# Nanobody mutations at the surface of a Mammaliicoccus HTH protein

Target, an HTH domain-containing protein from Mammaliicoccus (possibly a single domain of it): METRDLNIVKILYQHQHEYMNSDAIAKLLGLSSKTIRSHIKIINEASNEYGFTILIKKSKGYQLQIMDEGLFNYFLNERFLKDENLNFNNQDSRIRYIMKKIIAG

Starting nanobody: QVQLQESGGGLVQAGGSLRLSCAASGNTSSTNTYGWYRQAPGKEREFVAAIWRNGRTGYADSVKGRFTISRDNAKNTVYLQMNSLKPEDTAVYYCASIDSDYWGQGTQVTVSS

The site on the target comprises helical residues Asn44, Glu45, Ser47, Asn48 and Leu71, strand residues Phe52 to Lys57, Gln65 and Ile66, and loop residues Gly51, Lys58, Met67 and Asp68. Numbering is sequential along each chain and follows no antibody scheme. All binding outcomes here derive from predicted structures, so both are computed rather than measured. Mutations are always in the nanobody, and each variant is built on and compared with the template, the best design so far.

## The three CDR loops

Variant 1 changes asparagine 54 to leucine, arginine 56 to proline and tyrosine 59 to isoleucine in CDR2. The first two hydrogen-bond to target Asn48, while Tyr59 pairs backbone to backbone with target Met67. Computed binding goes down sharply, and no reliable complex emerges. Lost polar partners for Asn48 or proline's rigidity could be responsible.

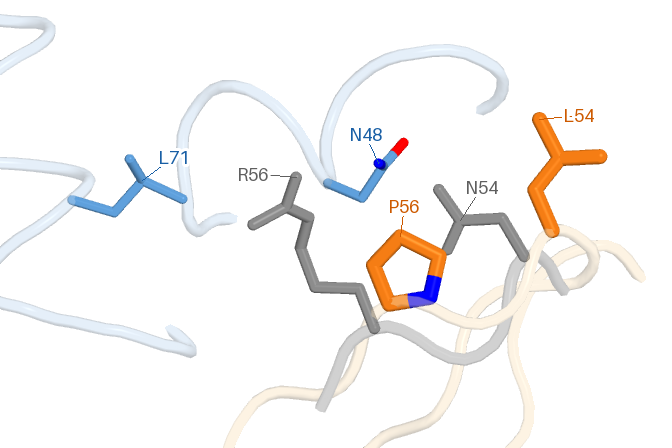
Arginine 56 to proline and asparagine 54 to leucine near target Asn48 and Leu71, with old side chains gray, new ones orange and target residues blue. Dashes in these pictures mark polar contacts in a single prediction; the text goes by what most predictions agree on, which may be fewer bonds.

Variant 2 changes isoleucine 98 to leucine, aspartate 99 to isoleucine and aspartate 101 to tyrosine in CDR3. Ile98 rests on target Thr53 and Leu55, Asp99 on target Asn44, and Asp101 on target Ile56 and Lys57, with a hydrogen bond to the Lys58 backbone. The set is predicted to impair binding severely, leaving the pose uncertain. Removing two carboxylates beside a lysine-bearing surface may be costly.

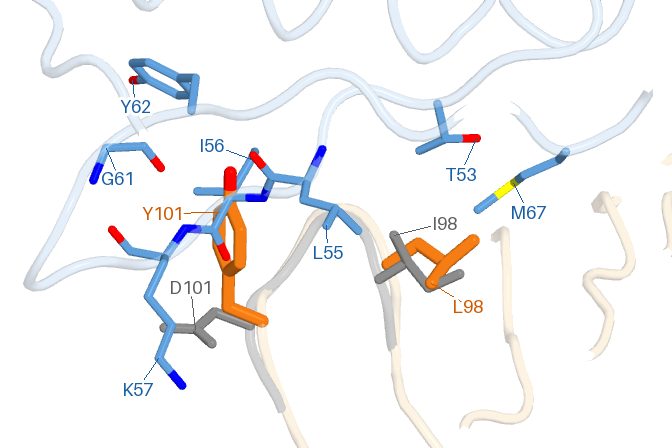
Isoleucine 98 to leucine and aspartate 101 to tyrosine, overlaid on the template pose near target Thr53, Leu55, Ile56 and Lys57.

Variant 3 changes threonine 33 to valine in CDR1, where the threonine lies against target Thr53 and Met67. The modelled interaction gets much weaker, with no dependable placement. Since valine is nearly the same shape, the missing hydroxyl is the likely cause.

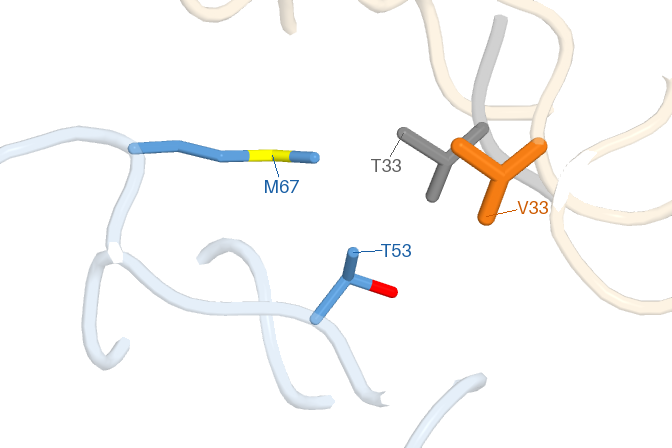
Threonine 33 to valine beside target Thr53 and Met67.

Variant 4 changes tyrosine 34, which has no consistent contact with the target, to threonine. This is predicted to strengthen binding greatly, and the variant becomes the template. Thr34 makes no regular contact either, but nanobody Thr33 gains a hydrogen bond to target Thr53, and Trp52 now meets target Gly51. The effect is probably indirect, with the smaller residue letting neighbouring loops settle.

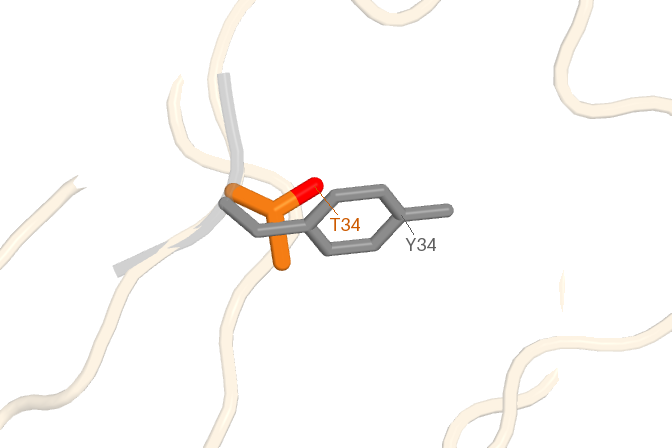
Tyrosine 34 to threonine, with no target residue near enough to be drawn.

Variant 5 changes alanine 50 to methionine and tryptophan 52 to histidine. Both touch target Met67, and the tryptophan also covers target Ser47, Asn48, Gly51 and Phe52 while hydrogen-bonding to Ser47 and Thr53. The pair is predicted to destabilize the complex severely, and its geometry becomes unreliable. Histidine may cover too little surface, or methionine may crowd it.

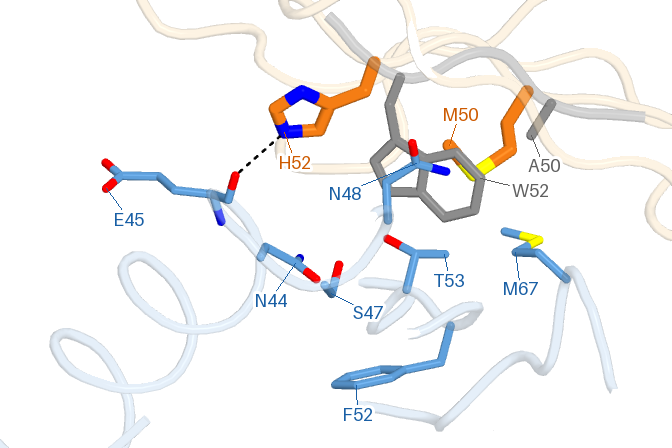
Tryptophan 52 to histidine and alanine 50 to methionine near target Ser47, Asn48, Phe52, Thr53 and Met67.

## Contacts with the target helix and strands

Variant 6 changes arginine 56 to lysine, isoleucine 98 to valine and aspartate 99 to threonine. Arg56 touches target Asn48 and Leu71, bonding to the Asn48 backbone. Ile98 contacts target Thr53, Leu55 and Met67 and pairs with the Ile56 backbone, while Asp99 touches target Asn44. Computed binding goes up, and all three mutations enter the template. Lys56 keeps only its packing on Asn48, Val98 keeps Leu55 and the backbone pairing, and Thr99 stays on Asn44. Nanobody Asn32 trades contact with target Glu45 for a bond to the Asn44 backbone, and the bonds from Thr33 to target Thr53 and Trp52 to target Ser47 disappear. These contacts do not readily explain the gain.

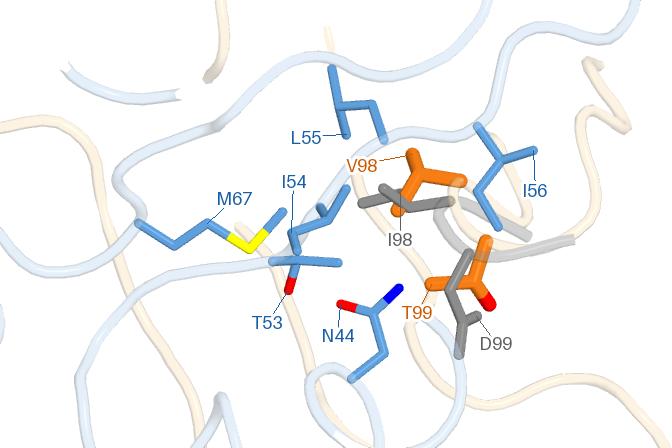
Isoleucine 98 to valine and aspartate 99 to threonine near target Asn44, Thr53, Leu55 and Ile56.

Variant 7 changes valine 98, which sits on target Leu55 and pairs with the Ile56 backbone, to proline. The mutation is predicted to weaken binding greatly. Proline keeps both contacts, but nanobody Thr33, Tyr37 and Trp52 lose their links to target Thr53, Gln65 and Phe52, respectively. The ring may constrain CDR3 and shift the whole binding face.

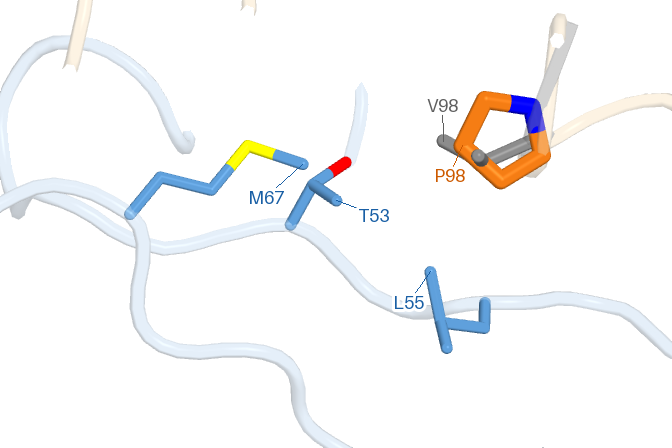
Valine 98 to proline beside target Thr53, Leu55 and Met67.

Variant 8 returns threonine 99, which lies against target Asn44, to aspartate. Computed binding is essentially unchanged, so the template retains threonine. Aspartate also touches Asn44, and the CDR1 and Trp52 contacts altered in variant 6 revert. The two small polar residues appear to support comparable arrangements.

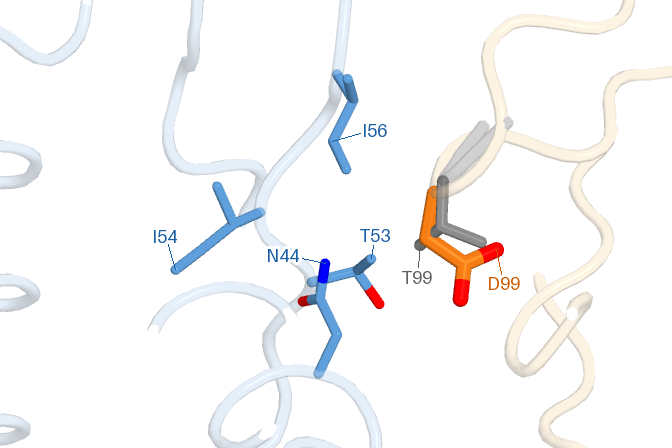
Threonine 99 to aspartate near target Asn44, Thr53, Ile54 and Ile56.

Variant 9 changes glycine 58, which grazes target Met67, to methionine, and threonine 99, on target Asn44, to isoleucine. The modelled interaction gets far weaker, and the nanobody cannot be placed with confidence. Added bulk at 58 and lost polarity at 99 are both plausible causes.

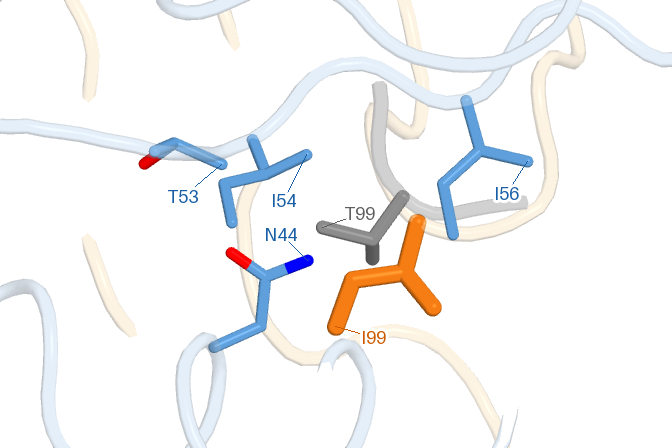
Threonine 99 to isoleucine, overlaid on the template pose near target Asn44 and Ile54.

Variant 10 changes tryptophan 52 to threonine and threonine 99 to valine. The tryptophan spans target Asn48, Gly51, Phe52 and Met67 and bonds to Thr53, while Thr99 touches target Asn44. Computed binding goes down steeply, without a trustworthy pose. Losing the broad indole ring probably matters, although this variant cannot separate the two mutations.

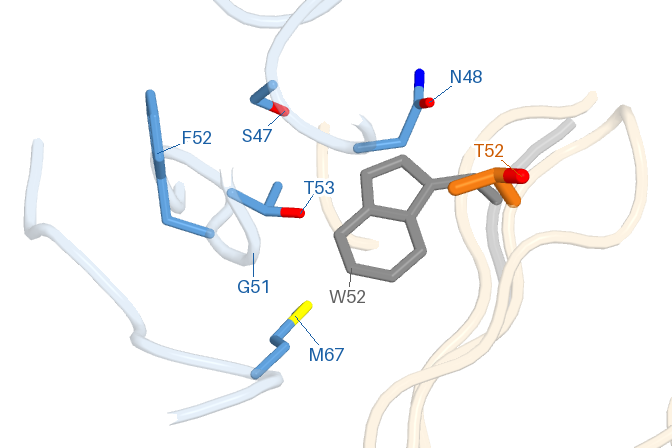
Tryptophan 52 to threonine, overlaid on the template pose near target Asn48, Gly51, Phe52, Thr53 and Met67.

Variant 11 returns lysine 56 to arginine and threonine 99 to aspartate, at positions touching target Asn48 and Asn44, respectively. The combination is predicted to improve binding and becomes the template. Arg56 regains target Leu71 and its bond to the Asn48 backbone, and Asp99 stays on Asn44. Nanobody Thr33 again bonds to target Thr53, and Asn32 exchanges its backbone bond for packing on target Asn44 and Glu45. Because aspartate alone was neutral, the gain points to arginine, whose guanidinium offers more reach and more hydrogen-bond donors. This template differs from variant 4 only by Val98, which also isolates valine as a predicted improvement over isoleucine.

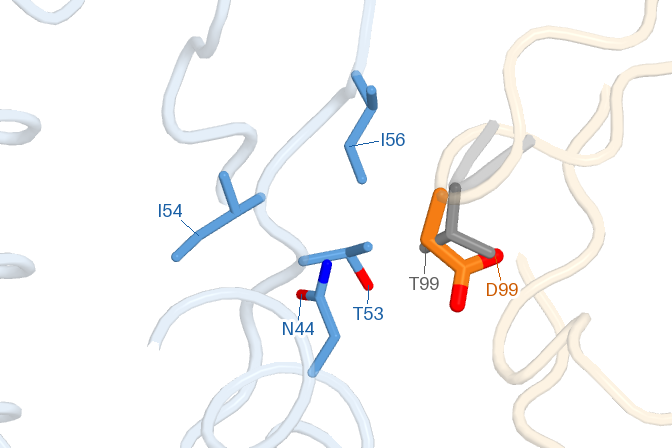
Threonine 99 to aspartate beside target Asn44, Thr53, Ile54 and Ile56.

## The CDR2 and CDR3 contact surfaces

Variant 12 changes aspartate 101 to glutamate. The aspartate lies along target Ile56, Lys57 and Lys58 and bonds to the Lys58 backbone. The mutation is predicted to destabilize the complex greatly, leaving no credible pose. Charge is conserved, so the extra methylene probably misplaces the carboxylate.

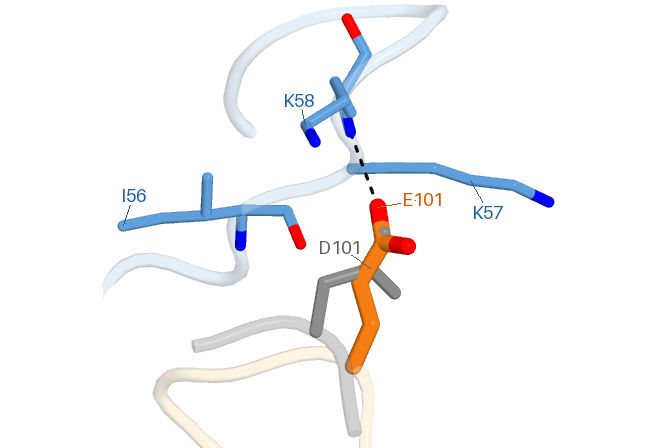
Aspartate 101 to glutamate beside target Ile56, Lys57 and Lys58.

Variant 13 changes glycine 58 to aspartate, aspartate 99 to histidine and tyrosine 102 to glycine. Gly58 brushes target Met67 and Asp68, Asp99 touches target Asn44, and Tyr102 just reaches target Lys58. Together they are predicted to impair binding heavily, and the docking is uncertain. Repulsion from target Asp68 or a looser CDR3 could contribute.

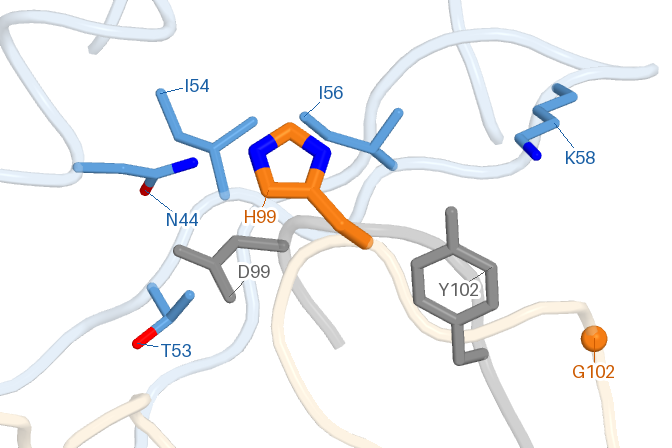
Aspartate 99 to histidine and tyrosine 102 to glycine, overlaid on the template pose near target Asn44 and Lys58.

Variant 14 changes aspartate 99 to alanine and aspartate 101 to tyrosine, at the contacts with target Asn44 and Ile56 to Lys58. The modelled interaction gets much weaker, with no settled pose. As in variant 2, both carboxylates are gone, and tyrosine is probably too long to reproduce the bond to the Lys58 backbone.

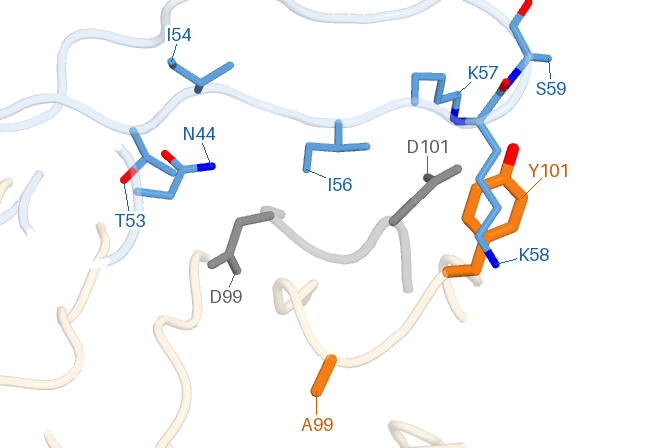
Aspartate 101 to tyrosine and aspartate 99 to alanine, overlaid on the template pose near target Asn44, Ile56, Lys57 and Lys58.

Variant 15 changes glycine 58, in glancing contact with target Met67 and Asp68, to arginine. Computed binding goes down markedly, and the placement is unreliable despite a charge complementary to Asp68. Neutral, acidic and basic replacements all accompany large losses, suggesting limited room or a backbone that needs glycine, although only arginine is tested alone.

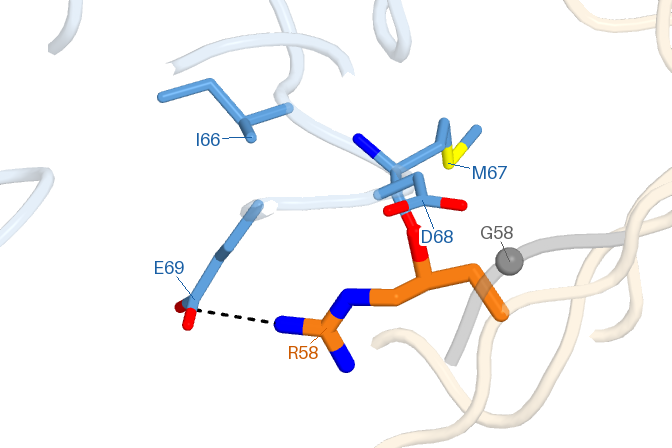
Glycine 58 to arginine near target Ile66, Met67, Asp68 and Glu69.

Variant 16 changes tryptophan 52 to methionine, at the position that bonds to target Ser47 and Thr53 and covers Asn48, Gly51, Phe52 and Met67. This is predicted to weaken binding severely, and no convincing complex forms in the model. Hydrophobicity alone seems insufficient, since methionine lacks the indole's flat face and NH donor.

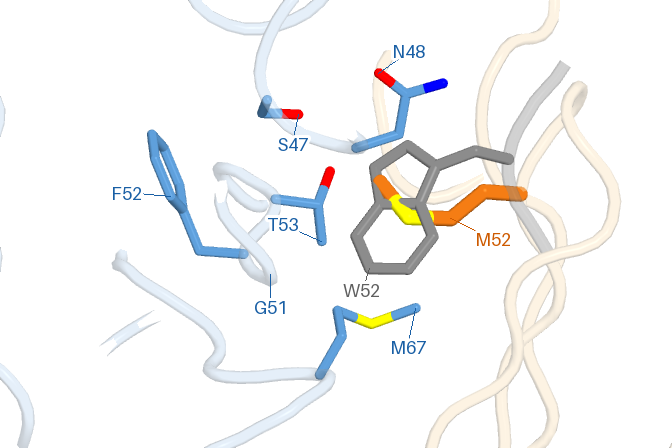
Tryptophan 52 to methionine among target Ser47, Asn48, Gly51, Phe52, Thr53 and Met67.

Variant 17 changes valine 98 to tyrosine. The valine rests on target Thr53 and Leu55 and pairs with the Ile56 backbone. The modelled interaction gets far weaker, and the pose is left in doubt. A large ring probably cannot fit while the two backbones remain paired.

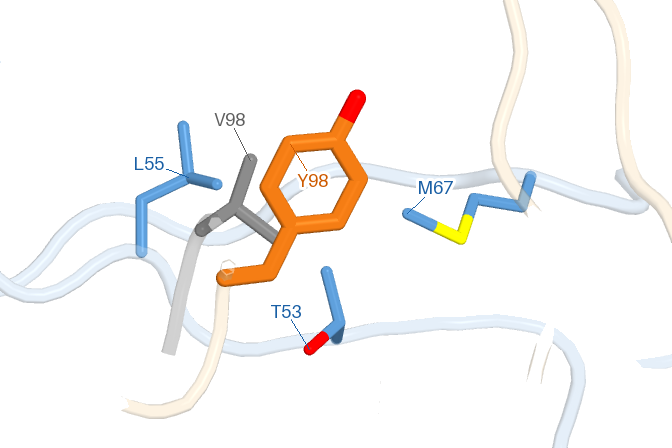
Valine 98 to tyrosine beside target Thr53, Leu55 and Met67.

## The interface as a whole

The best design is variant 11: QVQLQESGGGLVQAGGSLRLSCAASGNTSSTNTTGWYRQAPGKEREFVAAIWRNGRTGYADSVKGRFTISRDNAKNTVYLQMNSLKPEDTAVYYCASVDSDYWGQGTQVTVSS

It differs from the start by tyrosine 34 to threonine and isoleucine 98 to valine. Its interface is confidently modelled, and its predicted binding is far stronger.

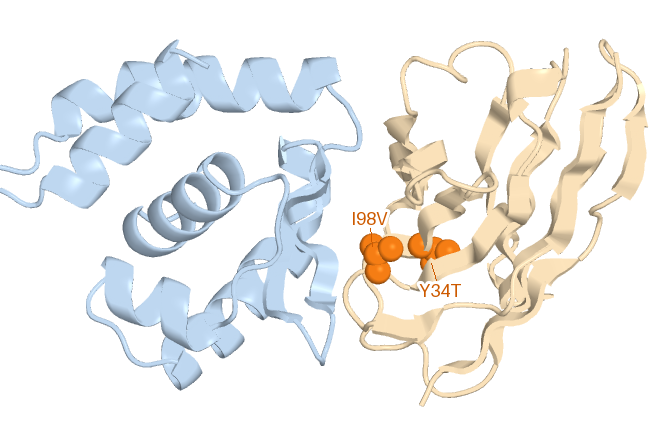
The final complex, with the target pale blue, the nanobody pale orange and the side chains that differ from the start as orange spheres.

The predictions favor a nanobody with tryptophan at 52, covering the patch between the target's helix and Met67, and arginine at 56, reaching target Asn48 and Leu71. Position 33 is best served by threonine, whose hydroxyl can meet target Thr53, with threonine preferred to tyrosine next door at 34. In CDR3, they favor compact valine at 98 against target Leu55, a small polar residue at 99 beside target Asn44, and aspartate at 101 for the target Lys58 backbone. Nanobody Tyr37, Phe47, Ala50 and Tyr59 complete the contact with target Gln65 and Met67, although none is tested individually. The predictions argue against replacing Trp52, adding a side chain at 58, placing proline or tyrosine at 98, lengthening Asp101 or removing the hydroxyl at 33.